# Fitting a helical minibinder to a DUF2730 family protein

A histidine, able both to hydrogen-bond and to offer a flat ring for packing, sits among hydrophobic side chains in this largely helical site. The target is a DUF2730 family protein from Hyphomicrobiales, and its partner is a 91-residue minibinder. All structures and binding outcomes here come from computation, not measurement.

Target sequence: MVNELKEWLGLAALAISVGGFIYAWITSRSKVNAEHLKSVDATLANHALRIQAIEGELKHLPAKDDVNDLKLALAELRGTVGRLDESLNGISRTVRRVEDFLMKEGS

Starting binder: SDSEIIEKGLEAIYEILKDQLEIIVEEVDDEEAVRSLFLEIGSVLEPYSDDKEGVKEFLEAVKDGKTSLKELLEMAIKLIKKFINQILENN

This is the structural model for those sequences.
Amino acid sequence: MVNELKEWLGLAALAISVGGFIYAWITSRSKVNAEHLKSVDATLANHALRIQAIEGELKHLPAKDDVNDLKLALAELRGTVGRLDESLNGISRTVRRVEDFLMKEGS
Amino acid sequence: SDSEIIEKGLEAIYEILKDQLEIIVEEVDDEEAVRSLFLEIGSVLEPYSDDKEGVKEFLEAVKDGKTSLKELLEMAIKLIKKFINQILENN
């Protein structure tokens, strides 16, 4: 029982570690370009869809320990992906504004 | 069935983590930062994973400085898959 709970916490910690690293990298933005942002955004959108599909299937199951543990791990992952998606959308708009400004200056 | 959905959920989490690590190795140009993330992953796995020798070998490879990020990625993905399979077997 206790060891099983610890394993699920370990899985949540992995999700937080990896997602948090990507979030920190995206928010630093020192060398990201528009093409790389688009590719990363497409991957994160796919992850969001996969999480949503699994959460939809879980809705129909009775509340049990392993179902609740999986819901927790998925909720952590969804929260991380959501923050990444919001950050990428903000960065993409900023990059487009800078590009548009530079194009106007060059003409 | 609920055990099939749990398996699907765990498989999805594995593939999402794998994809995110692939993005990190491919896109992040700060190698020291990426190595620190791999060290953290190994440290998170160490108390929970049944593959104690695999985690130990991974942590040594991270600290070695001679193991490439692509090799570390492959090792990490394998360890994470083993850990997710461990969780599946225990539930």

Mutations are always in the binder. Each variant is compared with the template, the best design so far.

## 1. E27V and E40N

What happens when E27V in helix 1 and E40N in helix 2 remove two negative charges?

Prediction: A predicted loss. Binder Glu27 lies against target Trp25 and hydrogen-bonds to target His36, while binder Glu40 hydrogen-bonds to target Ser17. The variant cannot be placed reliably, so disruption of these bonds is only a possible explanation.

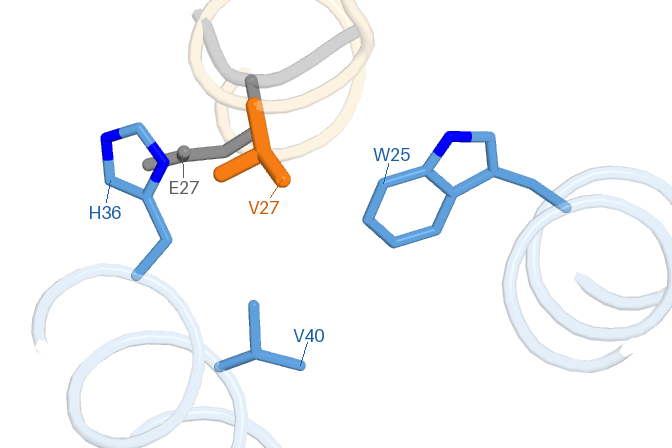
E27V near target Trp25, His36 and Val40, with the old side chain gray, the new one orange and target residues blue. Here and below, any dashes link polar atoms that lie close in one sampled model; the description keeps to bonds found in a majority of the models.

## 2. A12L, E27L and V44I

How does the binder fare with A12L and E27L in helix 1 and V44I in helix 2?

Prediction: Computed binding goes up, and this variant becomes the template. Binder Leu12 rests against target Arg50 and Ile51, where alanine hardly reached the surface. Binder Leu27 keeps target Trp25 and His36 without the hydrogen bond, and binder Ile44 keeps target Gly10, Ala13 and Leu14. Added nonpolar packing may explain the gain, though no mutation is isolated.

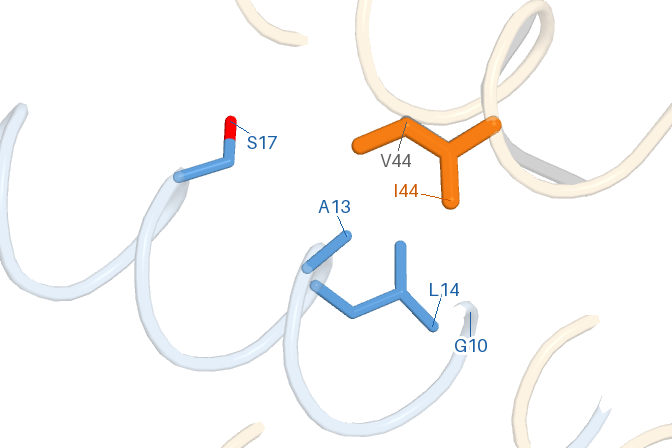
V44I beside target Gly10, Ala13, Leu14 and Ser17.

## 3. E15Y and I16L

What follows from the adjacent helix 1 mutations E15Y and I16L?

Prediction: Predicted affinity decreases sharply, and no dependable complex emerges. Binder Glu15 forms a salt bridge with target Arg50, and binder Ile16 fits among target His47, Ile51 and Leu77. Tyrosine lacks the charge and leucine branches differently; either could matter.

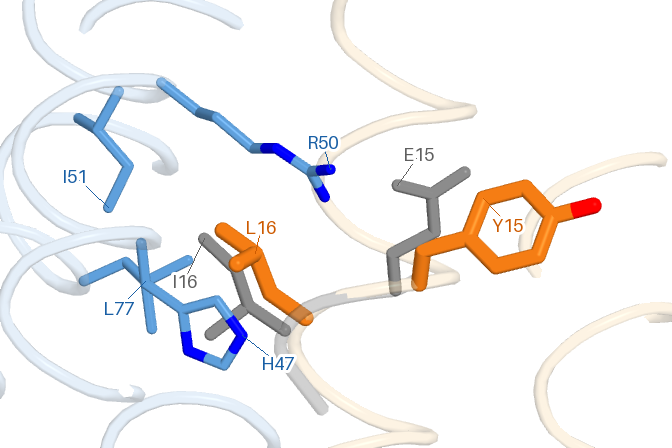
I16L and E15Y with target His47, Arg50, Ile51 and Leu77.

## 4. D2P and G9A

What do D2P and G9A do early in helix 1?

Prediction: The predicted effect is negative. Proline keeps aspartate's contact with target Leu61 but loses its salt bridge to target Lys64. Alanine presses on target Leu70, which glycine only brushed. Binder Ile6 also loses target Asp66 and Val67, suggesting a shift of the helix.

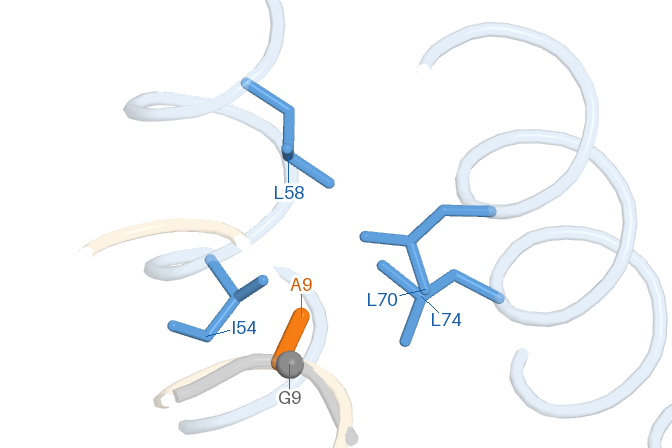
G9A among target Ile54, Leu58, Leu70 and Leu74.

## 5. I44K and L45V

How does the design respond to I44K and L45V in helix 2?

Prediction: The pair is predicted to be damaging. Of isoleucine's target partners, Gly10, Ala13 and Leu14, lysine retains only Ala13, and a charge probably suits this nonpolar patch poorly. Binder position 45 only grazes target Leu14, before and after.

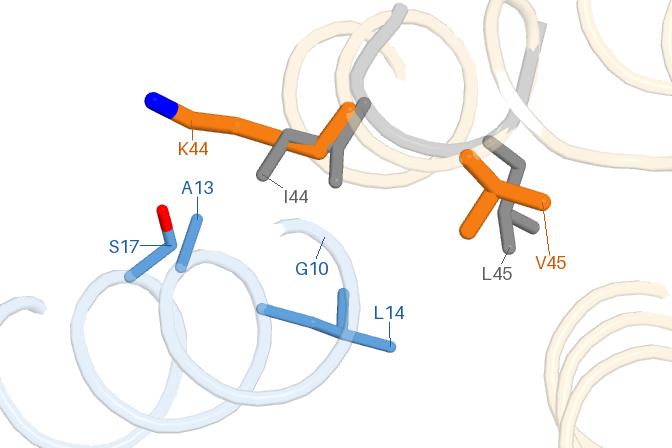
I44K and L45V near target Gly10, Ala13, Leu14 and Ser17.

## 6. L27G and I84F

What is the effect of L27G in helix 1 with I84F in helix 4?

Prediction: Computed binding goes down. Glycine gives up most of leucine's contact with target Trp25 and His36 and may loosen the helix. Phenylalanine meets target Leu11 as isoleucine did, adding no new partner.

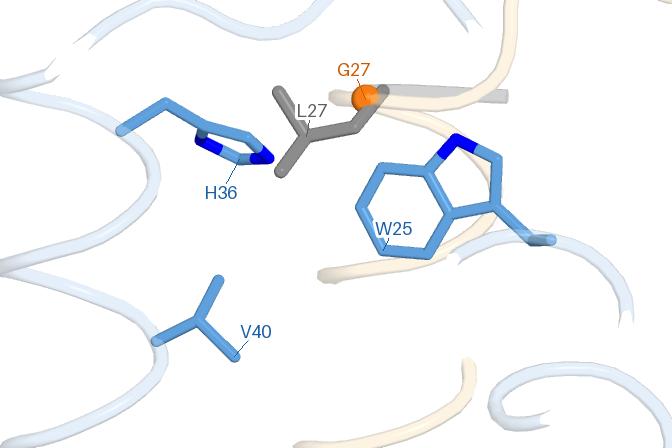
L27G beside target Trp25, His36 and Val40.

## 7. I24M and D29Y

What comes of I24M in helix 1 and D29Y in the following loop?

Prediction: Predicted affinity decreases. Methionine preserves the contacts with target Phe21 and Ile22, but tyrosine replaces a salt bridge to target Lys31 with simple packing. Binder Val28 also loses target Phe21. These losses may outweigh the packing gained elsewhere.

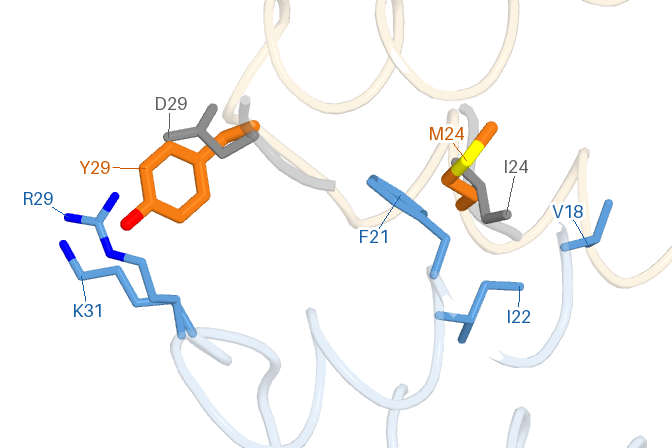
I24M and D29Y with target Phe21, Ile22, Arg29 and Lys31.

## 8. K8V and Y48D

How do K8V in helix 1 and Y48D in helix 2 affect binding?

Prediction: A large predicted loss, with the binder's placement left uncertain. In the template, binder Lys8 lies against target Ile54, and binder Tyr48 covers target Lys6, Glu7 and Gly10. Both replacements are shorter, and aspartate might also repel target Glu7.

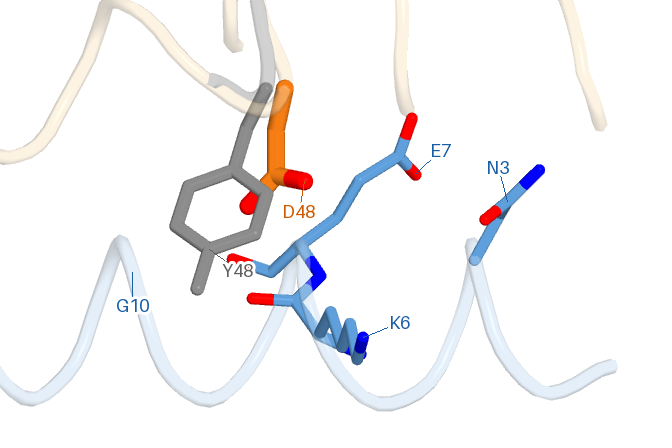
Y48D, laid onto the earlier design's pose, near target Asn3, Lys6, Glu7 and Gly10.

## 9. G9Y and Y48F

What if helix 1 takes G9Y and helix 2 takes Y48F?

Prediction: The predicted effect is strongly negative, and no trustworthy arrangement is found. Binder Gly9 lies close to target Ile54 and Leu70, where a tyrosine ring may not fit. Phenylalanine removes only a hydroxyl at binder position 48, but could contribute too.

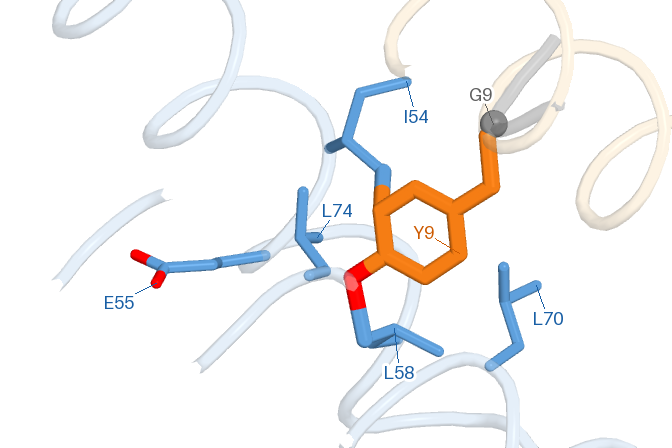
G9Y among target Ile54, Leu58, Leu70 and Leu74.

## 10. L12Y and I13A

Where do L12Y and I13A, midway along helix 1, take the design?

Prediction: Computed binding goes down steeply, leaving no reliable model of the complex. Binder Ile13 spans target Leu11, Leu74 and Leu77, so alanine probably leaves a hydrophobic gap. Tyrosine may also crowd leucine's place beside target Arg50 and Ile51.

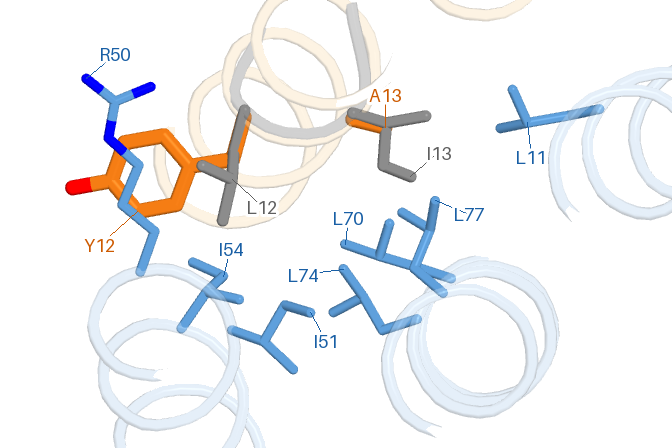
I13A and L12Y with target Leu11, Arg50, Ile51, Leu74 and Leu77.

## 11. L12V and Q20D

What results from shortening two helix 1 side chains with L12V and Q20D?

Prediction: The result is a predicted loss. Valine keeps target Arg50 but trades target Ile51 for Ile54. Aspartate retains glutamine's contacts with target Val18 and Ile22 and hydrogen-bonds to target His47, while binder Asp19 loses its own bond to that histidine. Placing a charge among nonpolar neighbors may be costly.

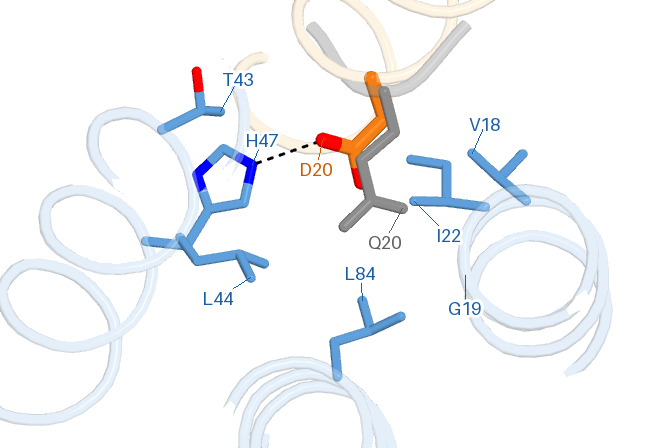
Q20D near target Val18, Gly19, Ile22 and His47.

## 12. I6W and L12A

How does helix 1 fare with I6W and L12A?

Prediction: These mutations are predicted to be severely damaging, and the bound position becomes unclear. Binder Ile6 fits against target Asp66, Val67 and Leu70, where tryptophan may be too bulky. Alanine presumably gives up leucine's packing with target Arg50 and Ile51, although the starting binder had a defined interface with Ala12.

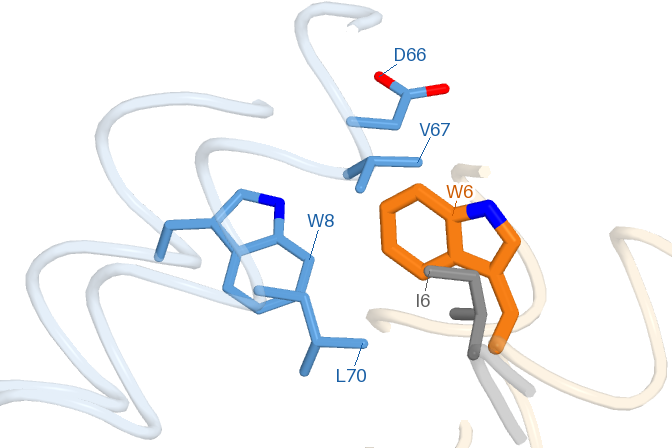
I6W beside target Trp8, Asp66, Val67 and Leu70.

## 13. D2S and Q20W

What happens with D2S and Q20W, both in helix 1?

Prediction: A large predicted gain makes this the new template. Glutamine touched target Val18 and Ile22; tryptophan also reaches target Gly19, Leu44, His47, Leu77, Thr80 and Val81, and hydrogen-bonds to the histidine. Serine keeps target Leu61 but loses the salt bridge to target Lys64. A broad ring filling a mostly hydrophobic pocket is the plausible explanation, though the mutations are not tested separately.

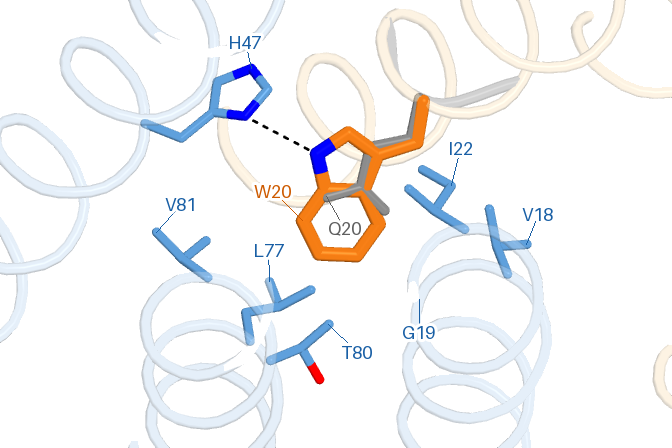
Q20W among target Val18, Gly19, Ile22, His47, Leu77, Thr80 and Val81.

## 14. V34R and N91S

What do V34R in helix 2 and N91S at the C-terminus change?

Prediction: Predicted affinity increases, and both mutations join the template. Arginine only skims target Phe21, which valine rested against, and serine loosens asparagine's contact with target Asp66. Elsewhere, binder Leu17 gains target Ala15 and binder Ile23 gains target Val40. Contacts at the mutated positions do not explain the gain.

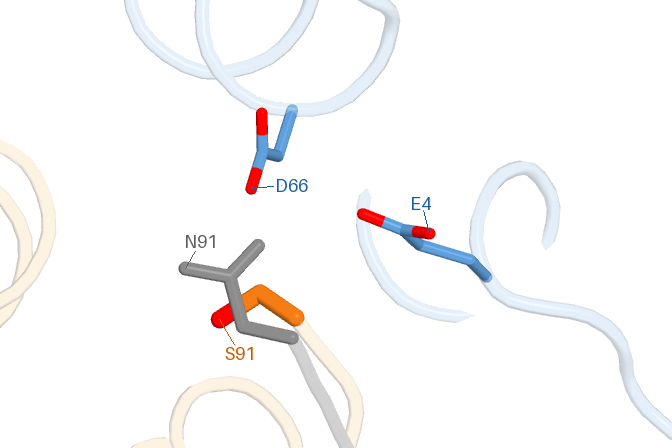
N91S near target Glu4 and Asp66.

## 15. I5M and G9A

How does G9A behave alongside I5M, one helical turn away?

Prediction: Predicted affinity decreases greatly. Methionine adds target Ile54 to isoleucine's partners, target Glu57, Leu58 and Leu61, and alanine meets target Ile54 and Leu70 more fully than glycine. Yet binder Ile6 loses target Asp66 and Val67, as in variant 4. The shared G9A may wedge the surfaces apart.

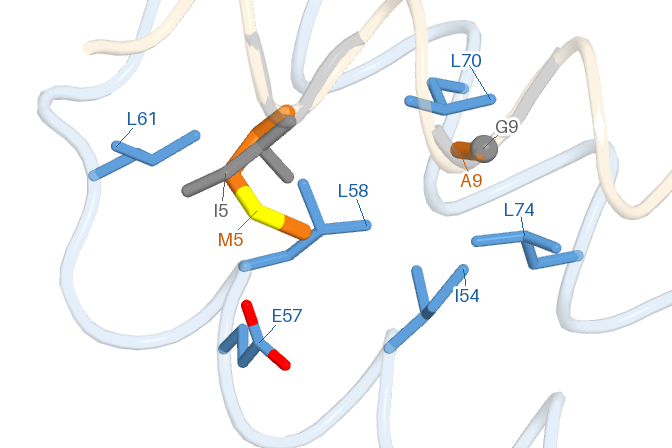
I5M and G9A with target Ile54, Glu57, Leu58, Leu61 and Leu70.

## 16. L12D, Q86K and N90H

What follows from L12D in helix 1 with Q86K and N90H in helix 4?

Prediction: Together they are predicted to be damaging. Aspartate exchanges leucine's packing against target Arg50 and Ile51 for a salt bridge to that arginine. At target Glu7, lysine turns a hydrogen bond into a salt bridge, while histidine preserves asparagine's hydrogen bond. Binder Trp20 loses target Val81. The new charge pairs apparently do not repay the lost packing.

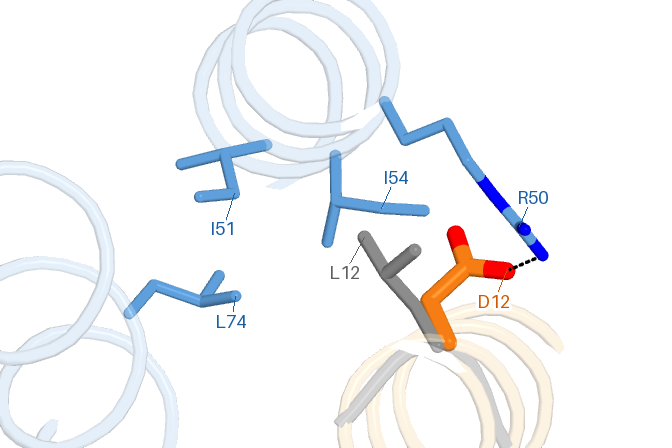
L12D beside target Arg50, Ile51, Ile54 and Leu74.

## 17. L21E and E26V

What if L21E and E26V move a negative charge along helix 1?

Prediction: Computed binding goes down. Binder Glu21 scarcely reaches target Val18, which leucine covered. Binder Val26 makes closer contact with target His36 than glutamate did, but binder Leu27 loses that histidine. A charge replacing nonpolar cover at target Val18 may be responsible.

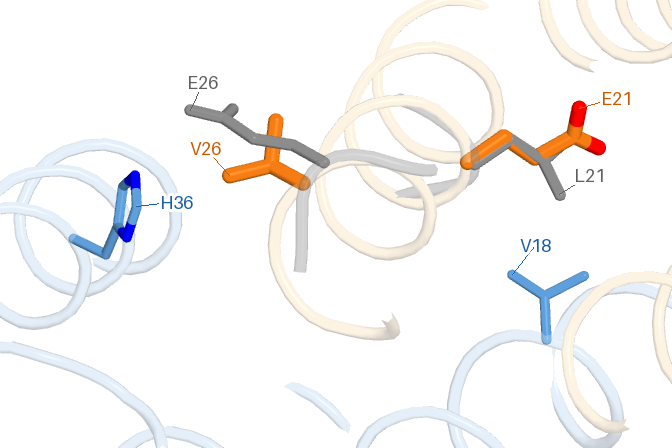
L21E and E26V with target Val18 and His36.

## 18. I5F and I44A

What is the effect of I5F in helix 1 with I44A in helix 2?

Prediction: The predicted effect is negative. Phenylalanine keeps target Glu57 and Leu61 but misses target Leu58. Alanine gives up target Gly10 and Ala13 and only brushes target Leu14. Either replacement may fit less closely than isoleucine.

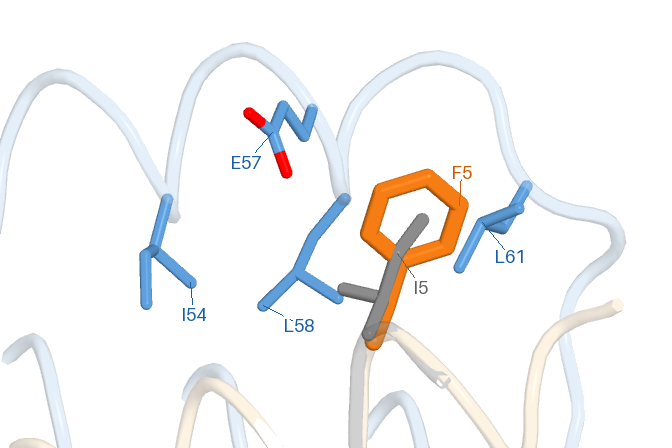
I5F near target Ile54, Glu57, Leu58 and Leu61.

## What this target wants

The best design is variant 14, a large predicted gain over the start with a confidently modelled interface. It carries D2S, A12L, Q20W, E27L, V34R, V44I and N91S.

Final binder: SSSEIIEKGLELIYEILKDWLEIIVELVDDEEARRSLFLEIGSILEPYSDDKEGVKEFLEAVKDGKTSLKELLEMAIKLIKKFINQILENS

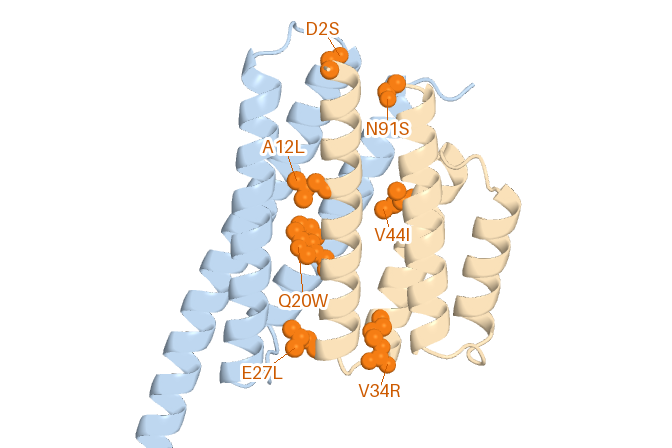
The final complex, with the target pale blue, the binder pale orange and side chains that differ from the start as orange spheres.

Because mutations always come in groups, preferences at single positions are inferences. The predictions favor a long hydrophobic face on binder helix 1: isoleucine at 5, 6, 13 and 16, leucine at 12, 17, 21 and 27, and a tryptophan at 20 that bridges target Val18 and Leu77 while hydrogen-bonding to target His47. In helix 2, they favor binder Ile44 and Tyr48 against the target surface around Gly10.

Binder Phe83 and Ile87 add packing against target Leu11. Polar contacts complete the modelled interface, pairing binder Lys8 with target Glu57, binder Glu15 with target Arg50, binder Asp19 with target His47, binder Glu40 with target Ser17, and binder Gln86 and Asn90 with target Glu7.

On the binder, the predictions argue against enlarging Gly9, putting aromatic rings at 5, 6 or 12, trimming the side chains at 12, 13, 27 or 44, and placing charges at 12, 20, 21 or 44.